Mutating a nanobody against a fibronectin type-III domain-containing protein

The target is a fibronectin type-III domain-containing protein from Saprolegniaceae.

Target sequence, possibly a single domain: MAVAPPRCVGRTEVSIDMEIDEFSNEVSYVFQYKQPHEKWDDAVAVVAPQPRAILDDLNPTCTYHIRVQATTKATGAVAYSEAVAVDTEVPGCTPSPTCTIL

Starting nanobody, numbered sequentially like the target: QVKLEESGGGLVQAGGSLRLSCAASERISSDSAMAWFRQAPGAEREFVAVILLSDDNIYYADSVKGRFTISRDNAKVTVYLQMNNLKREDTAVYFCAVEVRFHGRLKPKNYDYWGQGTQVTVSS

Structure prediction before any mutation:
């Protein structure tokens, strides 16, 4: 099973708004996120019962690596998307709804 | 106020099984989730498993996947955790918790109601 990387659709100083393309009700999705120096084993998980989720309680001016774990409900098969990198906003900067890859 | 009562904990040998129960004092809204967390001595409370009351979707921590099964009984507002192939690292106090209006986060701070916990001890 191939899983498209998630898309950033908004961000603030302390949150990142993510969306799963081609969302299926036959698949269970979990966002995983971490800072670049951390291991994926230590990543924070956020369950995604719907295509869009907010990753909150983040540090400002930080880079987060974000991926999706997808599990096919019928078989239990697990796949991971490629990770995307998203920065939280810098305090006092104009908010941007688009992801910036640095 | 929802009250949660865990039961079924105890002492078990490694490789053994236990089944935990969590009974809620009243019905819980269908947009909520019921979860199990655990806290080993000297450690932070960590996520184990969650079941969504809207559609019975289930999520597990990687450390228990394939060994633990969460389920529920709609008629009794009761959630179960079947723990198989228990290991010494599974020793902890197990807590039942509820998040009203589940938003996907699996951290203790996001849960509104908590039970008092039930001790599970796995000996070698």
């Amino acid at each position: 099973m191939a899983v498209a990387p998630p898309r950033c659709v908004g961000r603030t100083e302390v949150s990142i708004d993510m969306e799963i393309d081609e969302f299926s009700n036959e698949v269970s999705y979990v966002f995983q996120y971490k800072q670049p120096h951390e291991k994926w084993d230590d990543a924070v998980a956020v369950v995604a019962p719907q295509p869009r989720a907010i990753l909150d309680d983040l540090n400002p001016t930080c880079t987060y690596h974000i991926r999706v774990q997808a599990t096919t409900k019928a078989t239990g098969a697990v796949a991971y998307s490629e990770a995307v990198a998203v920065d939280t906003e810098v305090p006092g900067c104009t908010p941007s709804p688009t992801c910036t890859i640095l | 106020q929802v009250k949660l009562e865990e039961s079924g904990g105890g002492l078990v040998q490694a490789g053994g099984s236990l089944r935990l129960s969590c009974a809620a004092s009243e019905r819980i809204s269908s947009d909520s989730a019921m979860a199990w967390f655990r806290q080993a001595p000297g450690a932070e409370r960590e996520f184990v498993a969650v079941i969504l009351l809207s559609d019975d979707n289930i999520y597990y921590a990687d450390s228990v996947k394939g060994r633990f099964t969460i389920s529920r009984d709609n008629a009794k507002v009761t959630v179960y955790l079947q723990m198989n192939n228990l290991k010494r690292e599974d020793t902890a106090v197990y807590f039942c918790a509820v998040e009203v209006r589940f938003h996907g986060r699996l951290k203790p701070k996001n849960y509104d109601y908590w039970g008092q916990g039930t001790q599970v001890t796995v000996s070698s």

Every structure here is a computed model of the two proteins together, and every binding outcome is a prediction drawn from those models.

Does Y59L in the binder's CDR2 undermine what the starting design already does well? Yes, predicted binding falls sharply. Y59 rests against V30 and V47 in the target's strands, and with leucine there the binder has no reliable placement. The smaller side chain probably cannot cover these valines as a broad aromatic ring does. The starting sequence remains the working design.

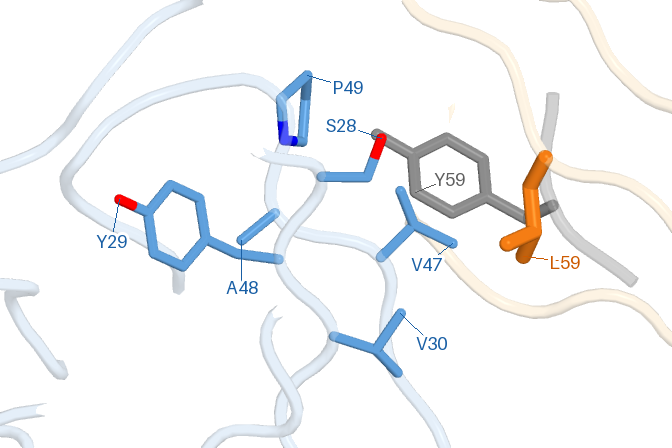
Binder mutation Y59L, with the old side chain in gray, the new one in orange, and target residues including V30 and V47 in blue. The close-ups each come from a single predicted structure, whose polar contacts are dashed; the text counts only contacts that most of the models share.

Is the mutant with N57D and N110Y predicted to bind more strongly? Yes, it appears to. In CDR2, N57 only grazes target S28 and K73, whereas aspartate forms a salt bridge with K73. In CDR3, N110 has no steady partner, whereas the longer tyrosine hydrogen-bonds to target D56. Either new contact could explain the gain, and both mutations enter the working design.

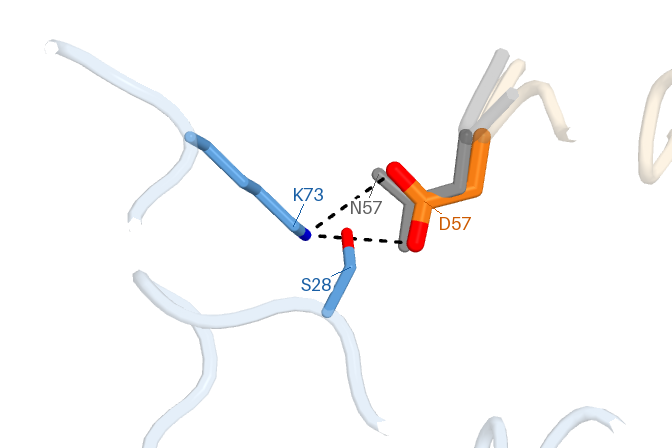
Binder mutation N57D beside target S28 and K73.

Suppose we introduce Y59V and G104F: what happens to binding? It is predicted to drop steeply, and both are discarded. Binder Y59 lies against target V47, while G104 in CDR3 makes a backbone-to-backbone hydrogen bond with that same residue. The mutant yields no trustworthy complex. Valine may cover too little surface, phenylalanine may crowd the closely paired backbones, or both.

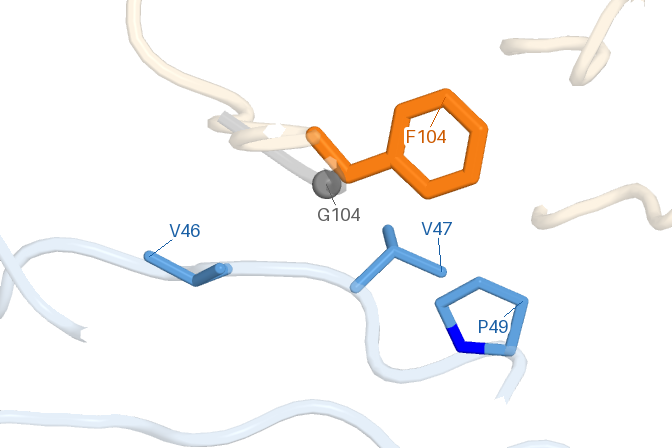
Binder mutation G104F with target V46, V47 and P49.

Do D55R, I58T, R101D and H103Q together undermine the working design? No, they build on its predicted binding, and all four are kept. Binder D55 has no lasting contact, but arginine reaches the backbone of target N25 with a hydrogen bond, despite approaching the like charge of target K73. Binder positions 58 and 101 stay unengaged, and 103 still just brushes target V46 and V47. The arginine makes the visible difference, though that does not establish it as the cause.

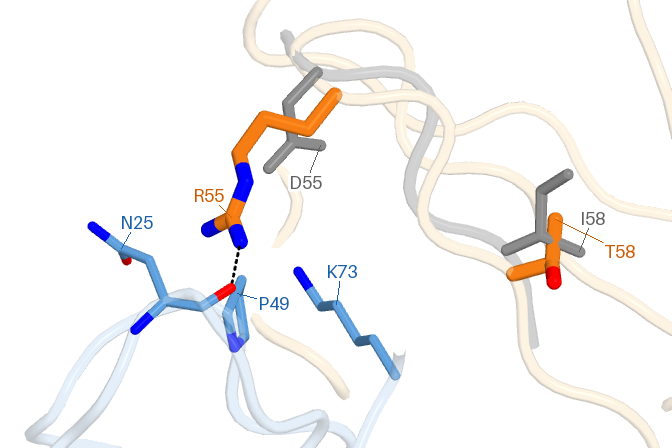
Binder mutations D55R and I58T with target N25, P49 and K73.

Should we expect stronger binding from R55H with Y59F? No, the prediction is comparable, so the working design stands. Histidine gives up the bond to target N25 but also removes the like-charge approach to K73. Phenylalanine keeps the packing against target V30 and V47 and adds S28. Set beside the leucine result, this suggests that the ring at binder position 59 matters more than its hydroxyl.

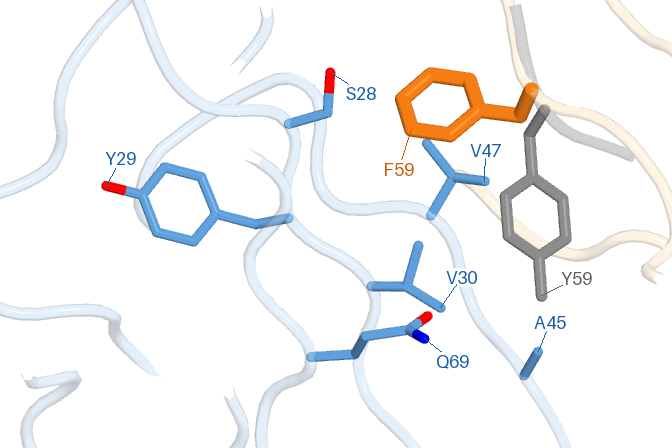
Binder mutation Y59F with target residues including S28, V30 and V47.

What happens if we make R55D and Q103K? Predicted binding stays about level, and neither is adopted. Aspartate loses the bond to target N25, lysine skims target V46 and V47 as glutamine does, and binder Y59 picks up contact with target S28. In this working design R55 seems dispensable, unless the other changes make up for it.

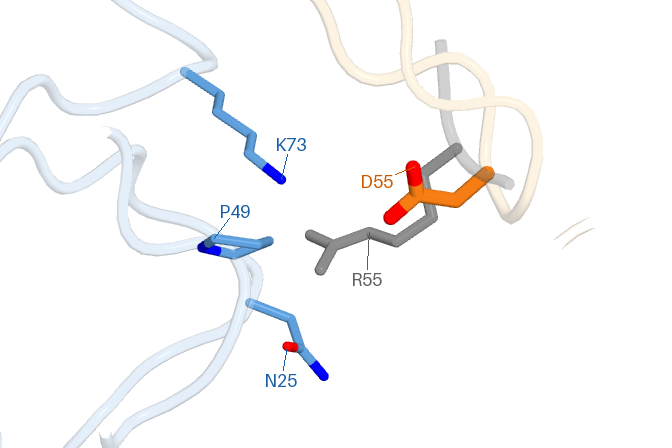
Binder mutation R55D with target N25, P49 and K73.

Does pairing R55G with G104D undercut the working design? Yes, severely, according to the prediction, and the pair is dropped. Binder R55 and G104 hydrogen-bond to the target backbone at N25 and V47 respectively, and the mutant cannot be placed with any certainty. Since other replacements of R55 have been tolerated, suspicion falls on G104D, which adds a charged side chain where the backbones meet, but the two effects are not separated.

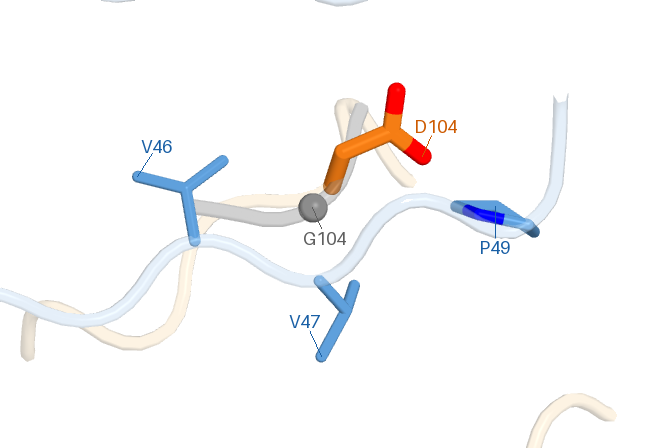
Binder mutation G104D with target V46, V47 and P49.

Is the Y111F mutant predicted to hold the target more tightly? Yes, and it becomes the working design. Neither residue at this CDR3 position makes steady contact with the target. Elsewhere, however, binder L52 gains packing against target V47, and binder R55 now lies against target F23 and hydrogen-bonds to the backbone of V27. Removing the hydroxyl may act indirectly, by changing how the binder's loops settle.

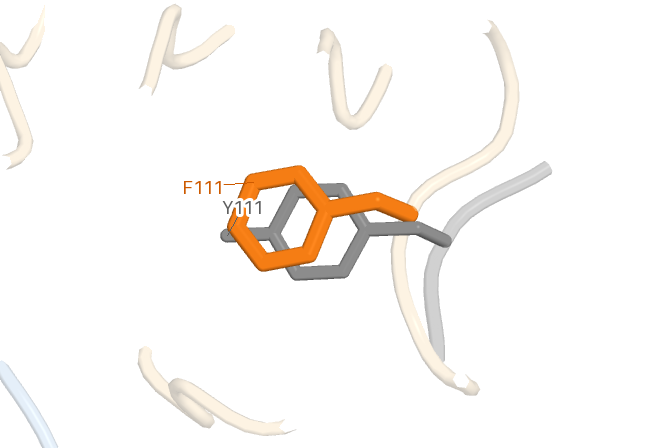
Binder mutation Y111F, with no target residue near enough to be drawn.

If we introduce D57S in the binder, what becomes of binding? The models predict a large decrease, so aspartate stays. It packs against and hydrogen-bonds to target S28 while forming a salt bridge with target K73. Serine keeps only the hydrogen bond, and binder R55 also loses its packing against target P49. A polar group alone seems insufficient here, which points to the negative charge.

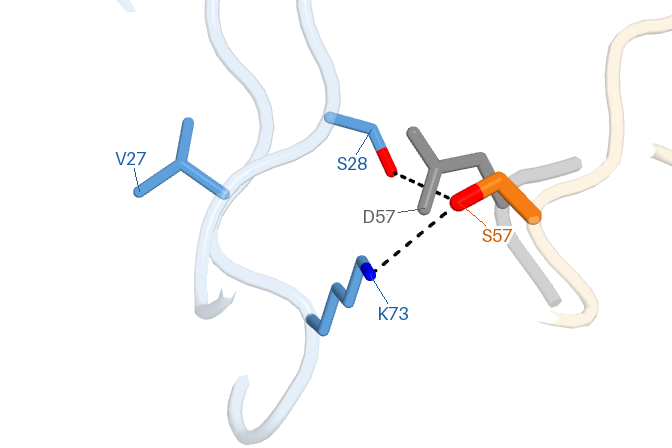
Binder mutation D57S with target V27, S28 and K73.

Do R55I and R105G undermine what the working design does well? Yes, modelled binding is much weaker, and this mutant is set aside. Binder R55 by now packs against target F23 and P49 and hydrogen-bonds with N25, V27 and K73, and isoleucine holds none of these. Glycine at 105 gives up a salt bridge to target D56, although binder K107 gains one to target D57. Binder L52, D57 and Y59 also shed contacts, and this mutant alone cannot apportion the blame.

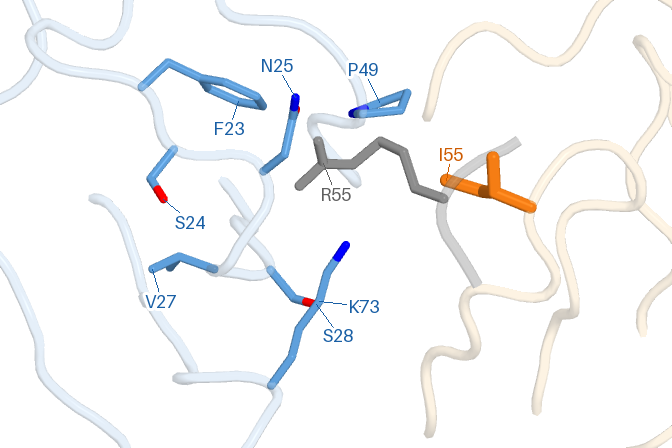
Binder mutation R55I with target residues including F23, N25, V27, P49 and K73.

Is E99D predicted to strengthen binding? No, the mutant appears to bind more weakly, and glutamate is retained. Neither acid at this CDR3 position engages the target steadily. Yet with the shorter one, binder L52 loses target V47, and binder R55 loses target F23 and V27. These are the very contacts that arrived with Y111F, which hints that CDR3 helps position CDR2.

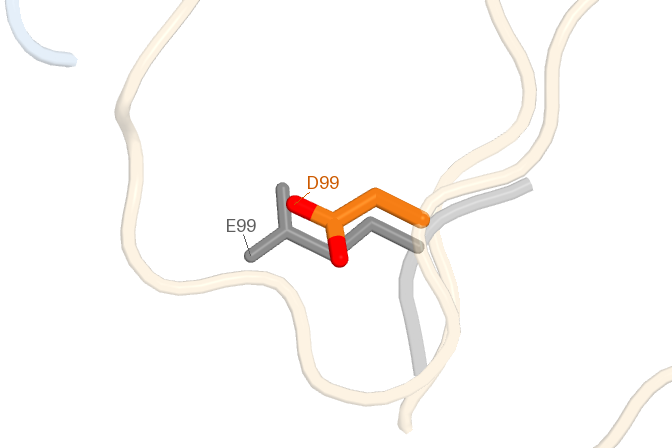
Binder mutation E99D, with no target residue within drawing range.

Say we combine G104D with K109R: how does binding respond? It is predicted to plunge, and neither mutation is kept. Binder G104 pairs with the backbone of target V47 and binder K109 forms a salt bridge with target D57, but no dependable arrangement emerges for the mutant. Arginine preserves the charge, making G104D the likelier culprit. Each replacement of this glycine has fared badly, though always alongside another mutation.

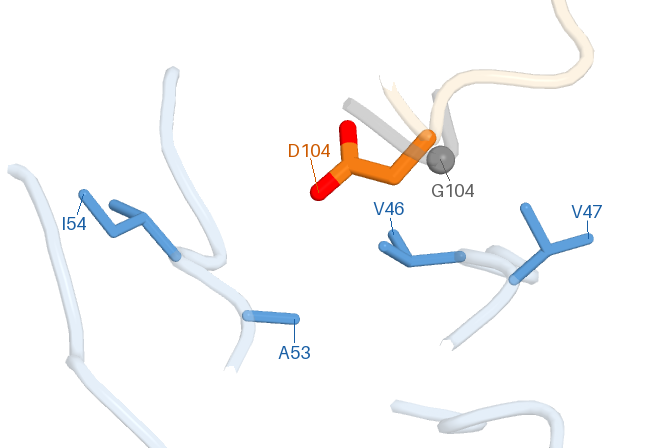
Binder mutation G104D with target V46, V47, A53 and I54.

Does R105H erode the working design's hold? Yes, predicted binding weakens, and histidine is not adopted. It trades arginine's salt bridge with target D56 for packing against target V46 and a hydrogen bond to the backbone of I54. Contacts also reshuffle in CDR2, where binder L52 loses target V47 and binder D57 loses its hydrogen bond to target S28. The new contacts apparently do not repay the combined losses.

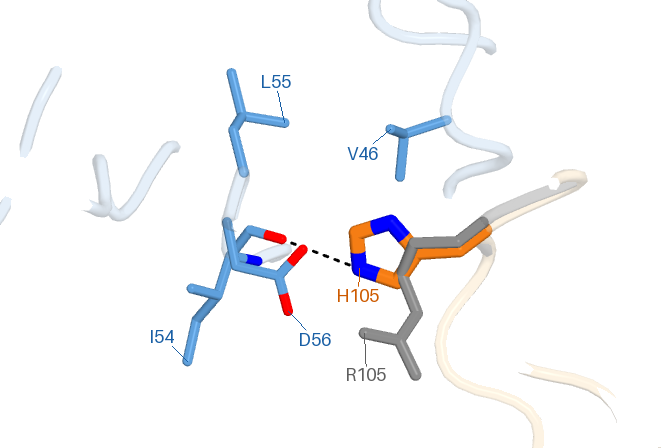
Binder mutation R105H with target V46, I54, L55 and D56.

Is R105G on its own expected to give stronger binding? Yes, it appears to, and it joins the working design. The salt bridge to target D56 goes, and glycine merely grazes target V46, but binder K107 gains a salt bridge to target D57. Glycine may free the loop to make that pairing without the CDR2 losses seen with histidine. This result also implicates R55I in the earlier double mutant's decline.

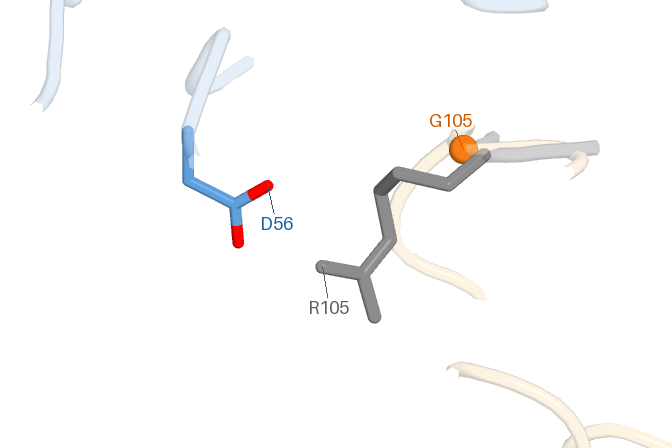
Binder mutation R105G beside target D56.

What happens when L52I, F102H, L106N and Y110R go in together? Computed binding decreases greatly, and all four are rejected. Binder L52 and F102 cover target V47 and P49, binder L106 adds to the packing around V47, and binder Y110 leans on and hydrogen-bonds to target D56. The mutant has no convincing bound position. Putting polar side chains into a hydrophobic cluster is a plausible cause, but no single mutation can be blamed.

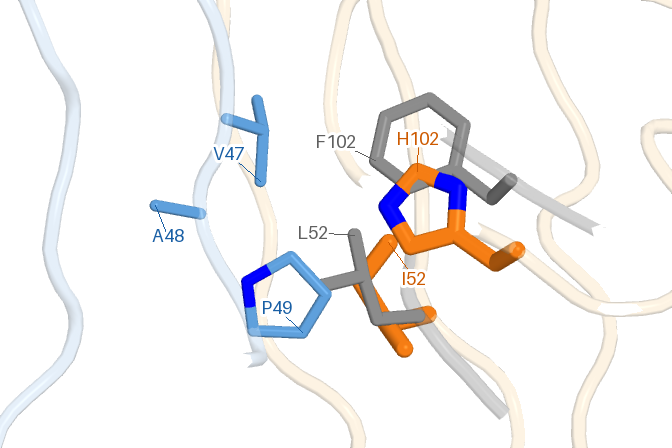
Binder mutations L52I and F102H with target V47, A48 and P49.

Does R55D undermine the working design as it now stands? Yes, the predicted loss is large, so arginine stays. It packs against target F23 and P49 and hydrogen-bonds with S24, N25, V27 and K73. Aspartate sustains none of this, the binder shifts, and its L52, D57 and Y59 each lose some packing. The same mutation was tolerated earlier alongside Q103K, probably because the arginine was doing much less then.

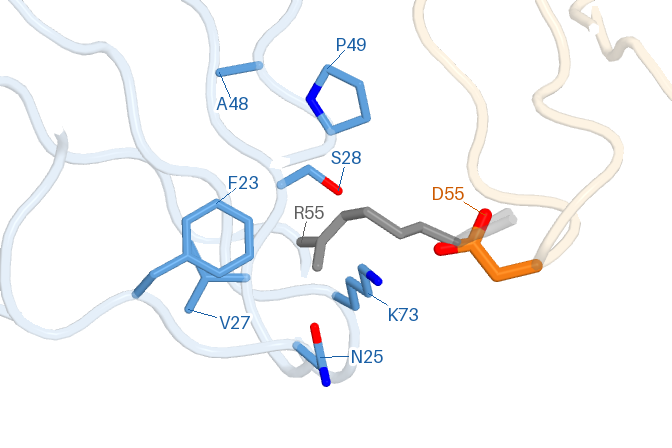
Binder mutation R55D with target residues including F23, N25, V27, P49 and K73.

Is the L52M mutant predicted to bind more strongly? No, it appears far weaker, and leucine is kept. Leucine spans target V47 and P49, while methionine holds only V47. Binder R55 gains a hydrogen bond to the backbone of target P49 but loses those to N25 and K73, and binder D57 loses its bond to target S28. Leucine's branched shape seems to seat CDR2 in a way that hydrophobicity alone cannot.

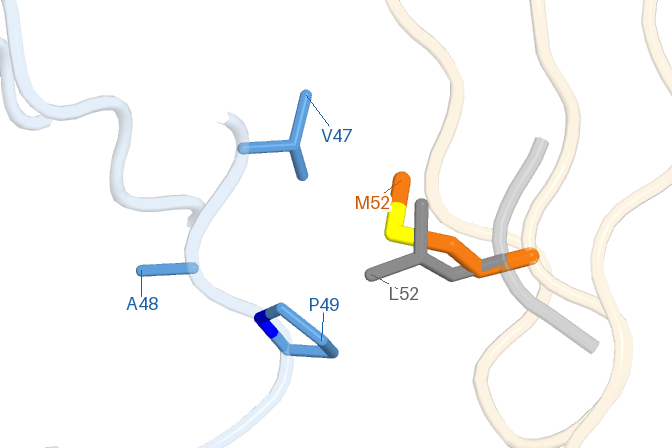
Binder mutation L52M with target V47, A48 and P49.

The best design overall carries D55R, N57D, I58T, R101D, H103Q, R105G, N110Y and Y111F. It is predicted to bind far better than the starting nanobody, and its interface is modelled with confidence.

Final sequence: QVKLEESGGGLVQAGGSLRLSCAASERISSDSAMAWFRQAPGAEREFVAVILLSRDDTYYADSVKGRFTISRDNAKVTVYLQMNNLKREDTAVYFCAVEVDFQGGLKPKYFDYWGQGTQVTVSS

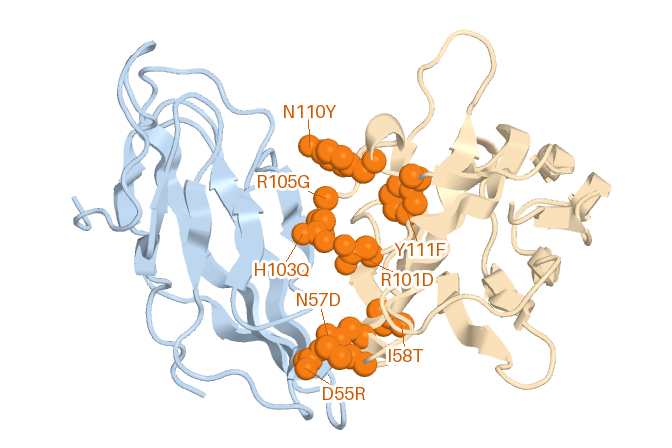
The whole final complex, with the target in pale blue, the binder in pale orange, and side chains that differ from the start as orange spheres.

So what does this target want from a binder? The predictions favor hydrophobic cover around target V47, extending to V30, A45 and P49. The binder supplies it with leucine at 52, an aromatic ring at 59, and F102 and L106, while its G104 pairs with the target backbone. Around that center, they favor aspartate at binder 57 for target S28 and K73, and arginine at binder 55 for the target stretch from F23 to V27. Binder Y110 meets target D56, and the positive charges of binder K107 and K109 meet target D57. Binder E99, G105 and F111 are preferred despite little or no contact, probably for their effect on loop shape.

The predictions argue against a smaller aliphatic residue at binder position 59, methionine at 52, histidine at 105, a shorter acid at 99, removing the charge at 57, or replacing R55 once it is fully engaged. Less directly, since the evidence comes from combined mutations, they also discourage a bulky or charged side chain at 104 and polar residues in the cluster around target V47.